# Shaping a nanobody against a Leptospira DUF4325 protein

The starting design is a 125-residue nanobody that lays its CDR3 loop along a strand of the target, a DUF4325 domain-containing protein from Leptospira, shown here as what may be a single domain.

Target: MVLKLLDYVSNGSSAMEGNEIFEILLNLLETNENISISFKGLGAVSSSFVNSAFIRLLDKYSFNEIQKRIKFIDTLKIHNNLIKQRFQFETSTRLTNTKV

Starting nanobody: QVQLQESGGGLVQAGGSLRLSCAASGGTSSINDMGWFRQAPGKEREFVAASLWRGGSTYYADSVRGRFTISRDNAKNTVYLEMNSLKPEDTAVYYCAAARDDPFGVEDESEYDFWGQGTQVTVSS

The predicted pose of the binder on its target:
């Protein structure tokens, strides 16, 4: 299953666009074992977008499950770096801070 | 320790075909995810194709989609890259790669733990 981000967002610059992608991903994960997320045609995206669309999945799925079931394709290095940085930061922070 | 050995490179005229092979050997039966990267002189290494979950899912760079086919023989722990309609732009050293854990960014070379020595593919006009 391939989700093309440009079918739903203008440029990946806002949390609002991210929230829309998040809701779509929740539905797709209920009916698909694996999802490929295509960044084709996108330039730089914001951390607000990445947080709202993808990092938020940690609220419902373990990082290991997300890593197994979601793949990012057609990406630029800037996309890969941002996504990795945000997941690495958030998983580390949640392990040390989630028991408040 | 896992060792990867590529073969099948060579010189071919534009429009021609080659088939690359990559055999995995050594200490693990758990290599599920293998792929191909390439590096032209003076350029960064770039993703070509990947076969994840022992061939259950395949991924291609846009530049090769429709022309290249990745396949896998799980009994031989070997991945193949069938390259058709070759162009001079495909000239590069082709590297086989394997991941210990499923890659998150399929095209991100840093997620692949094991690498072959590379095989030269040269496409003449």
């Amino acid at each position: 299953m391939v989700l093309k981000l440009l079918d739903y967002v203008s440029n990946g610059s806002s949390a609002m666009e991210g929230n829309e992608i998040f809701e779509i991903l929740l539905n797709l994960l209920e009916t698909n074992e694996n999802i490929s997320i295509s960044f084709k045609g996108l330039g730089a995206v914001s951390s607000s977008f990445v947080n709202s669309a993808f990092i938020r999945l940690l609220d419902k799925y373990s990082f290991n499950e997300i890593q197994k079931r979601i793949k990012f394709i057609d990406t630029l290095k800037i996309h890969n770096n941002l996504i990795k940085q945000r997941f690495q930061f958030e998983t580390s922070t949640r392990l040390t801070n989630t028991k408040v | 320790q896992v060792q990867l050995q590529e073969s099948g490179g060579g010189l071919v005229q534009a429009g021609g075909s080659l088939r690359l092979s990559c055999a995995a050997s050594g200490g693990t039966s758990s290599i599920n995810d293998m792929g191909w990267f390439r590096q032209a002189p003076g350029k960064e290494r770039e993703f070509v194709a990947a076969s994840l979950w022992r061939g259950g899912s395949t991924y291609y760079a846009d530049s090769v989609r429709g022309r290249f086919t990745i396949s896998r023989d799980n009994a031989k722990n070997t991945v193949y890259l069938e390259m058709n309609s070759l162009k001079p732009e495909d000239t590069a050293v082709y590297y086989c790669a394997a991941a210990r854990d499923d890659p998150f960014g399929v095209e991100d070379e840093s997620e692949y733990d094991f690498w072959g020595q590379g095989t030269q593919v040269t496409v003449s006009s």

Numbering runs sequentially along each chain, not by an antibody scheme. Every complex is modelled, and every binding outcome is a prediction, not a measurement.

In CDR3, F104 pairs its backbone with target F72 and sets its ring among target F63, I66, Q67, F72 and F87. Binder D108 and S110 reach the target's helical K84, while CDR2 residues L52 and Y59 rest on target K71 and I73, respectively. Each round modifies the reference, the best design so far.

## Round 1: S57→R and P103→V

Binder S57, in CDR2, has no steady contact, and P103, in CDR3, hydrogen-bonds through its backbone to target K71. What do arginine and valine do here?

Predicted binding is stronger, and this becomes the reference. R57 hydrogen-bonds to and packs against target N34, despite lying near the like-charged K71. V103 keeps the backbone bond, and binder R54 and D102 gain contacts with target K68 and Q67. Arginine's reach or a less constrained loop could explain the gain.

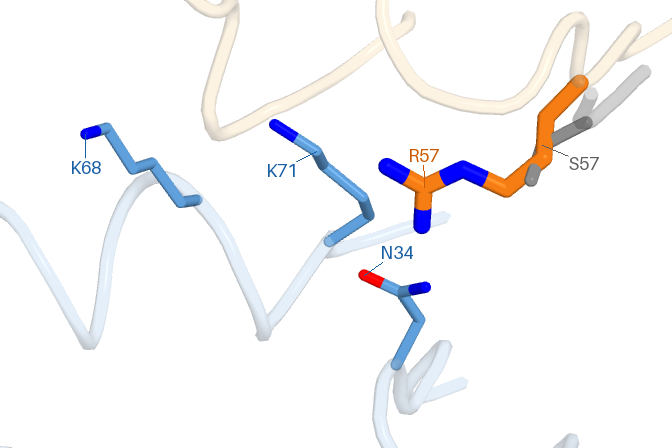
S57→R near target N34, K68 and K71, with the old side chain gray, the new one orange and target residues blue. The close-ups each come from a single predicted structure, whose polar contacts are dashed; only those that persist from model to model count as bonds in the text.

## Round 2: F104→R and D108→E

Binder F104 occupies a largely nonpolar pocket, now including target I70. D108 packs on target N80 and forms a salt bridge with K84. How does this pair fare?

Predicted affinity falls sharply, and no reliable complex emerges. Burying arginine's charge is probably costly, though the longer acid may also contribute.

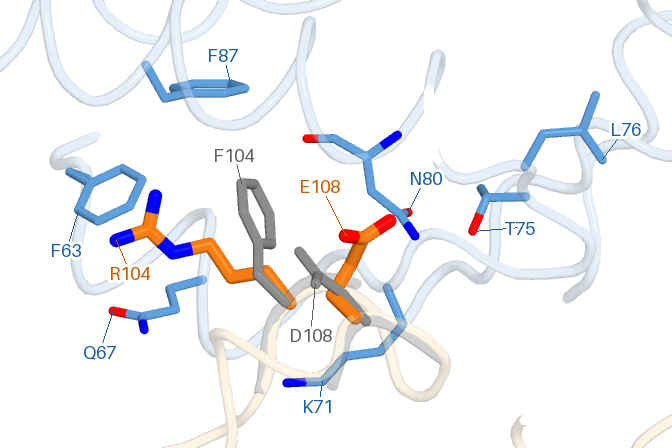
F104→R and D108→E overlaid on the reference pose, near target F63, N80 and F87.

## Round 3: Y59→I and D102→L

Binder Y59 hydrogen-bonds to target S36 and rests on I73, while D102 makes a backbone bond to target Q67. What follows when both become aliphatic?

Predicted binding is much weaker, with no dependable placement. Isoleucine lacks tyrosine's hydroxyl, and leucine might reshape CDR3, but their effects cannot be separated.

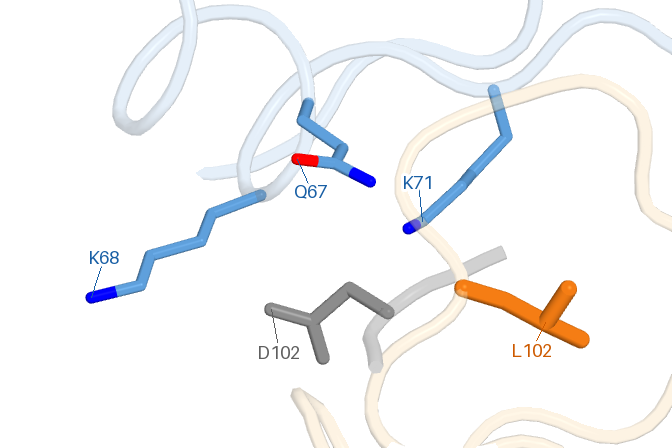
D102→L overlaid on the reference pose, beside target Q67, K68 and K71.

## Round 4: G105→R

Binder G105, in CDR3, only grazes target F72. What does arginine bring?

Predicted affinity drops steeply, and the model cannot settle on a pose. A long, positively charged side chain may be ill suited to the space beside that aromatic ring.

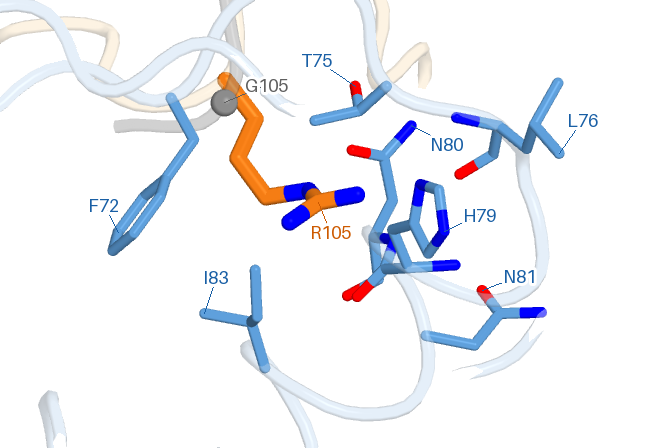
G105→R overlaid on the reference pose, near target F72, N80 and I83.

## Round 5: G105→F and D108→N

Binder G105 lies at the edge of target F72, and D108 pairs with target K84. What is the effect of a ring and a neutral amide?

The pair makes predicted binding far weaker and the pose uncertain. The rigid ring may fit poorly, and asparagine cannot form a salt bridge. Either could be responsible.

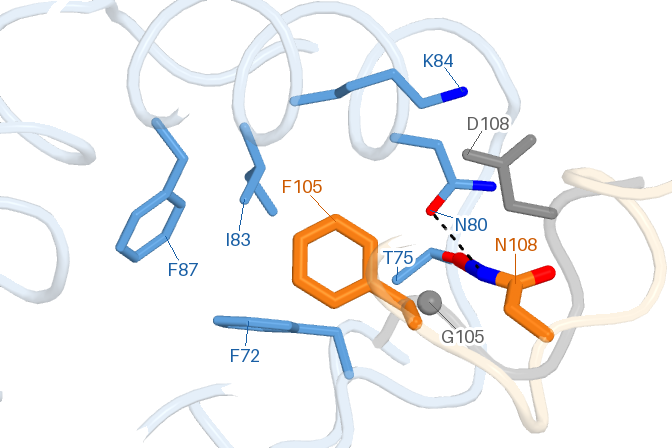
G105→F and D108→N with target F72, N80, I83 and K84.

## Round 6: G105→P

Binder G105, lightly touching target F72, sits between F104 and V106, which both bond to that residue's backbone. How does proline compare?

Predicted affinity falls a long way, leaving no credible complex. Proline restricts the backbone and probably distorts this paired stretch.

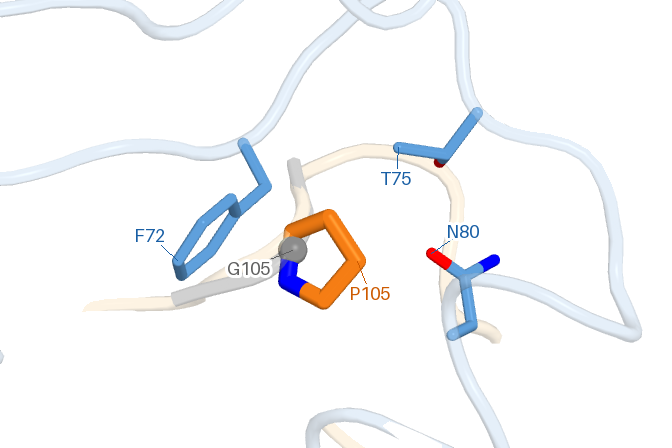
G105→P overlaid on the reference pose, near target F72, T75 and N80.

## Round 7: Y59→W and E111→D

Binder Y59 contacts target S36 and I73, while E111, in CDR3, just brushes target K84. What comes of a larger ring and a shorter acid?

Predicted binding is much weaker, and the nanobody's position is unresolved. As with isoleucine, losing tyrosine's hydroxyl could matter, but both variants carry a second substitution.

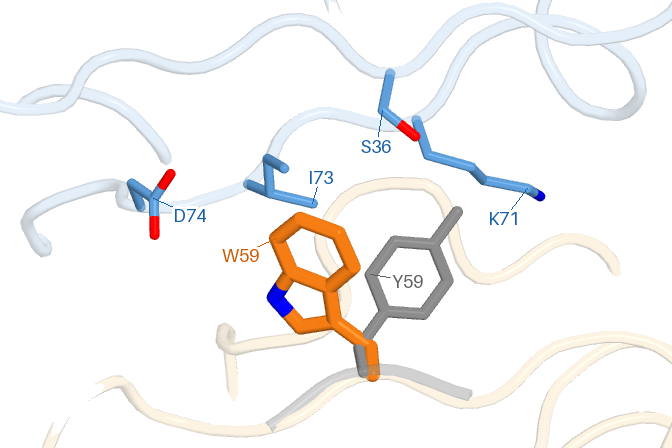
Y59→W overlaid on the reference pose, beside target S36, K71 and I73.

## Round 8: F104→L and V106→I

Binder F104 sits in the pocket lined by target F63 and F87, and V106 packs on target K71 and I73. How do these hydrophobic exchanges perform?

Predicted affinity falls, so the reference stays. Both backbone bonds to target F72 survive, but L104 loses target I70 and I106 loses I73. Poorer packing at either position may outweigh a new contact between binder D102 and target Q67.

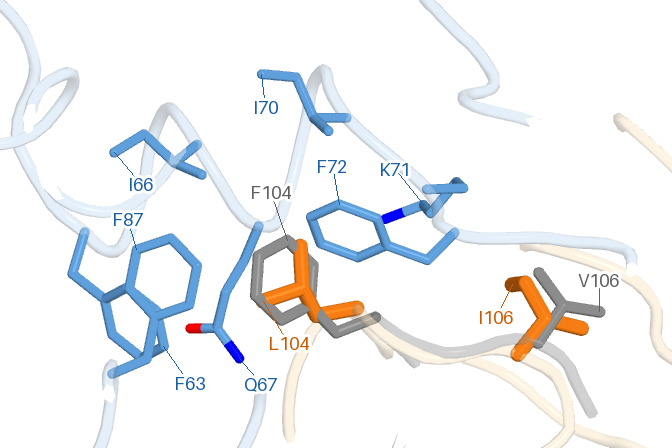
F104→L and V106→I among target F63, I70, K71, F72 and F87.

## Round 9: D108→E

Binder D108 lies against target N80 and pairs with K84. What difference does an extra methylene make?

A large one: predicted binding is far weaker, without a trustworthy pose. The charge is unchanged, so side-chain length and fit seem to matter. This substitution alone could account for round 2.

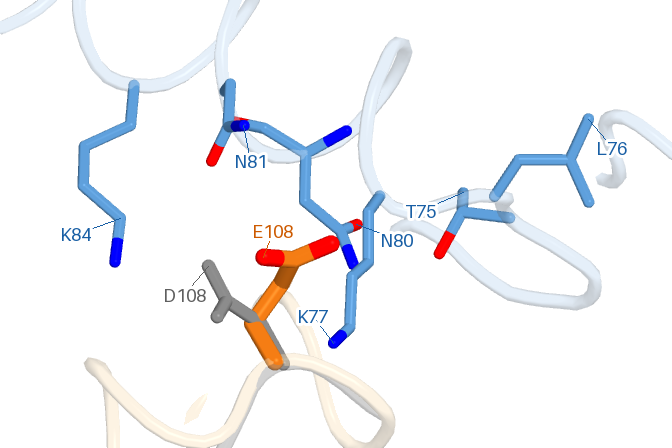
D108→E overlaid on the reference pose, near target N80, N81 and K84.

## Round 10: R57→G and D108→L

Binder R57 engages target N34, and D108 meets target N80 and K84. What happens with glycine and leucine in their places?

Predicted affinity plunges, and no convincing arrangement appears. The pair removes polar groups from separate parts of the interface, and either loss might be enough.

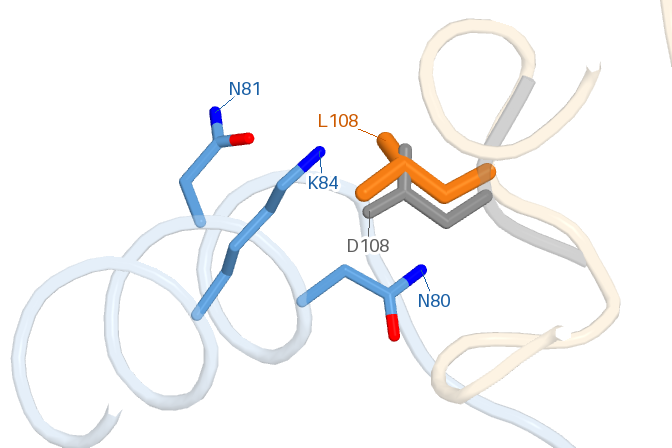
D108→L beside target N80, N81 and K84.

## Round 11: V103→F

Binder V103 contacts target K71 through its backbone. How does an aromatic side chain fare?

Predicted binding becomes much weaker, and the docking is uncertain. The contacts do not explain why, though the extra bulk might alter the loop's shape.

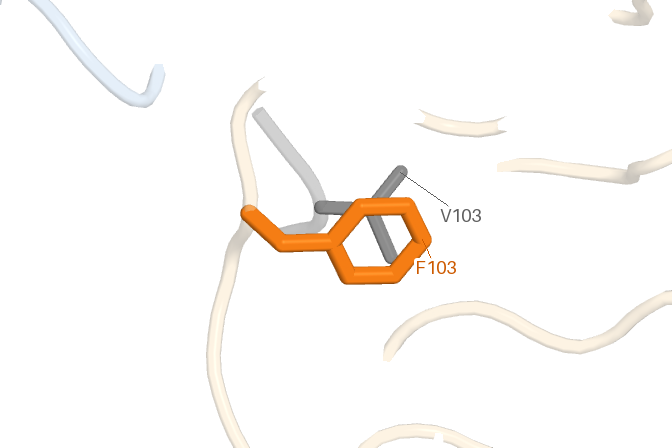
V103→F, with no target residue close enough to be drawn.

## Round 12: F104→A and S110→G

Binder F104 packs into the pocket around target F72, and S110, in CDR3, hydrogen-bonds to target K84. What does trimming both do?

Predicted affinity falls heavily, with no secure pose. Alanine would leave the pocket mostly empty, a plausible cause, although the serine hydroxyl is lost too.

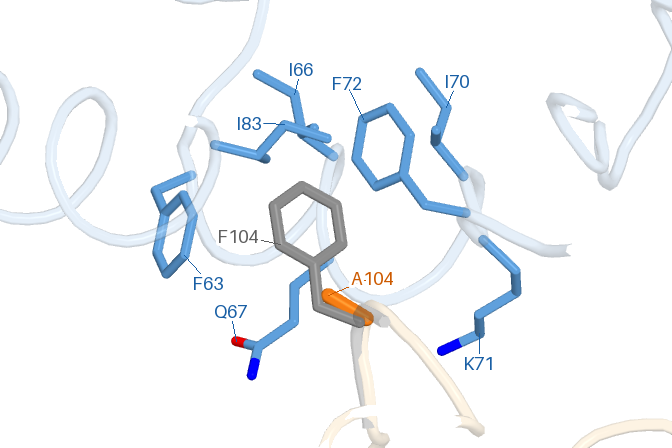
F104→A overlaid on the reference pose, among target F63, I66, I70 and F72.

## Round 13: V103→D

Binder V103 makes its backbone bond to target K71, a positively charged residue. How does an acid compare?

Predicted binding is far weaker, and the model finds no clear placement. Again the contacts offer no explanation. This position may prefer a compact nonpolar residue, such as proline or valine.

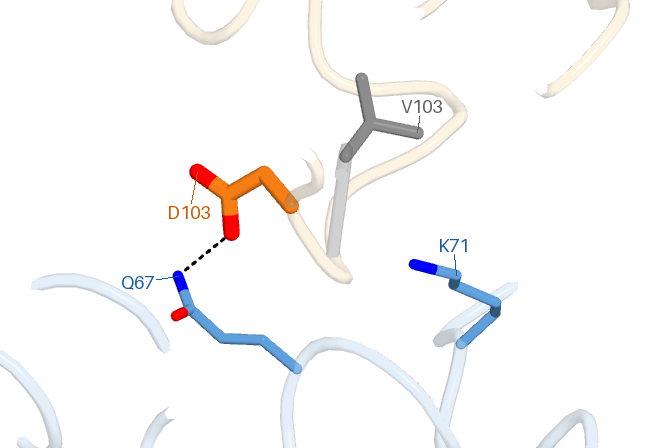
V103→D near target Q67 and K71.

## Round 14: L52→W and D101→E

Binder L52 packs on target K71, and D101, in CDR3, makes only glancing contact with target Q67. What results from enlarging both?

Predicted affinity drops greatly, and the complex is poorly defined. Tryptophan may crowd the lysine, though an effect of glutamate on CDR3 cannot be excluded.

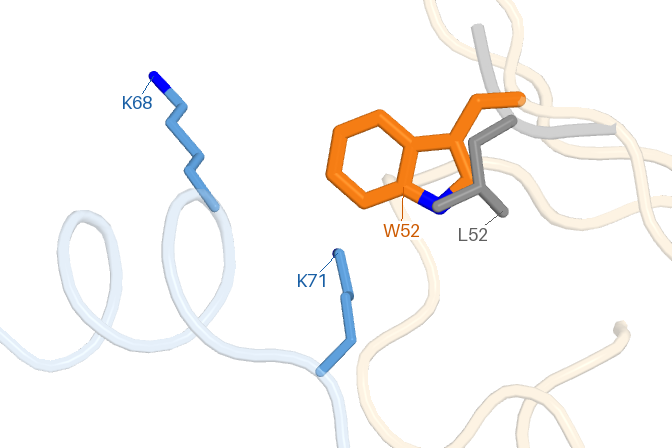
L52→W overlaid on the reference pose, beside target K68 and K71.

## Round 15: F104→Q

Binder F104 lies against target F63, I66, Q67, I70, F72 and F87. What does a neutral, polar side chain do there?

It leaves predicted binding much weaker and the pose in doubt. A flexible amide probably cannot replace a ring's packing in such nonpolar surroundings.

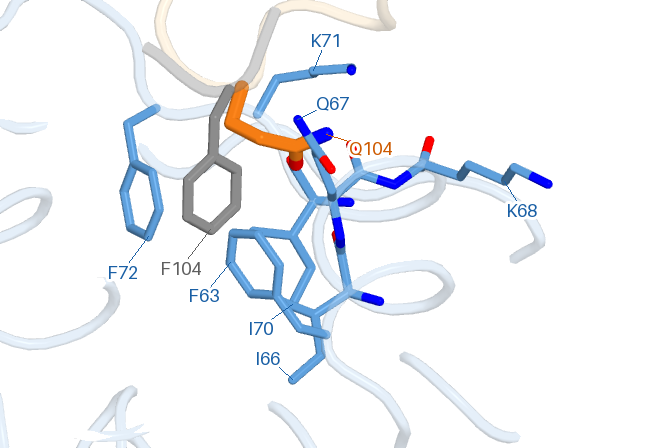
F104→Q overlaid on the reference pose, among target F63, I66, Q67 and F72.

## Round 16: F104→Y

Binder F104 combines pocket packing with a backbone bond to target F72. What changes when its ring carries a hydroxyl?

Predicted affinity rises, and the variant becomes the reference. Y104 keeps the backbone bond and contacts with target F63, Q67, F72 and F87, trading I66 and I70 for I83. At target K84, a salt bridge from binder E111 replaces the bonds from D108 and S110. The retained ring probably preserves the fit, but no hydroxyl bond appears to explain the gain.

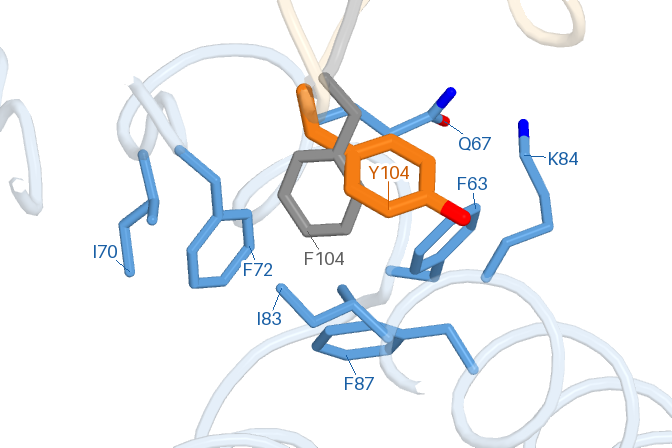
F104→Y among target F63, Q67, F72, I83 and F87.

## Round 17: G105→L and E111→L

Binder G105 scarcely meets target F72, while E111 now forms a salt bridge with target K84. How do leucines at both positions fare?

Predicted binding is stronger, making this the new reference. L105 packs against target F72, N80, I83 and K84, while Y104 gives up I83. L111 only skims K84, which regains its bonds to binder D108 and S110. Leucine may fill the space at 105 without arginine's charge or the rigidity of phenylalanine and proline, though neither substitution is tested alone.

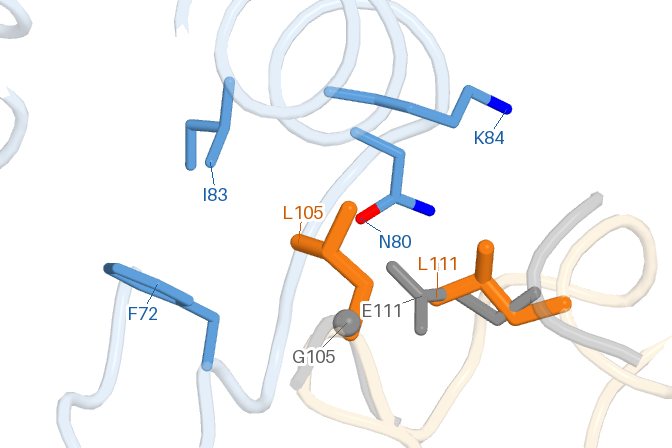
G105→L and E111→L with target F72, N80, I83 and K84.

## Round 18: L52→T

Binder L52 rests against target K71. What is the effect of a smaller, polar residue?

Predicted affinity falls sharply, with no reliable pose, and the reference stands. Threonine probably covers the lysine's hydrocarbon stem less well. Together with the tryptophan variant, this suggests a need for a medium-sized nonpolar side chain.

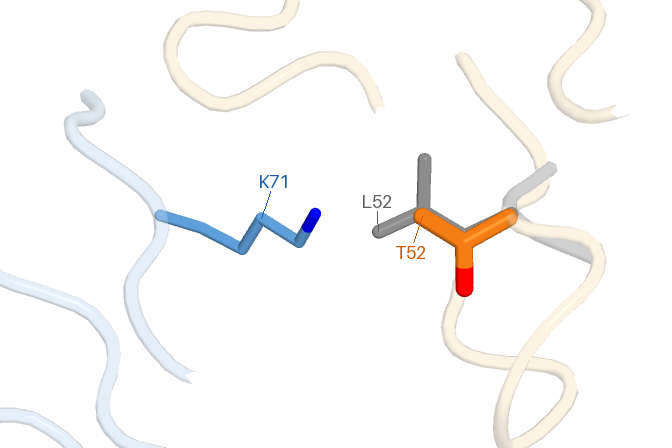
L52→T overlaid on the reference pose, beside target K71.

## What this target wants from a binder

The best design comes from round 17 and carries S57→R, P103→V, F104→Y, G105→L and E111→L. Its predicted binding is far stronger than the starting design's, and its interface is modelled with confidence.

Final nanobody: QVQLQESGGGLVQAGGSLRLSCAASGGTSSINDMGWFRQAPGKEREFVAASLWRGGRTYYADSVRGRFTISRDNAKNTVYLEMNSLKPEDTAVYYCAAARDDVYLVEDESLYDFWGQGTQVTVSS

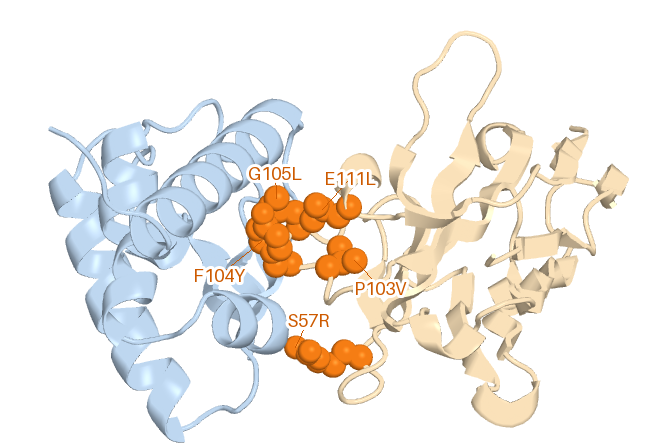
The final complex, with the target pale blue, the binder pale orange and side chains that differ from the start as orange spheres.

The predictions favor a CDR3 whose backbone pairs with target K71 and F72 through binder positions 103, 104 and 106. Position 103 suits a compact nonpolar residue, and 104 an aromatic ring, preferably tyrosine, against target F63, Q67 and F72. Leucine at 105, introduced together with leucine at 111, packs between the strand and the helix bearing target I83. Valine at 106 covers target K71 and I73, while a short acid at 108 and serine at 110 meet target K84.

In CDR2, the favored design has leucine at 52 against target K71, arginine at 57 reaching N34, and tyrosine at 59 spanning S36 and I73, though the evidence for 57 and 59 comes from paired substitutions. Framework E44 and D62 add salt bridges to target K77 and K40, but their importance is untested.

The predictions argue against threonine at 52, phenylalanine or aspartate at 103, a nonaromatic residue at 104, arginine or proline at 105, and a longer acid at 108.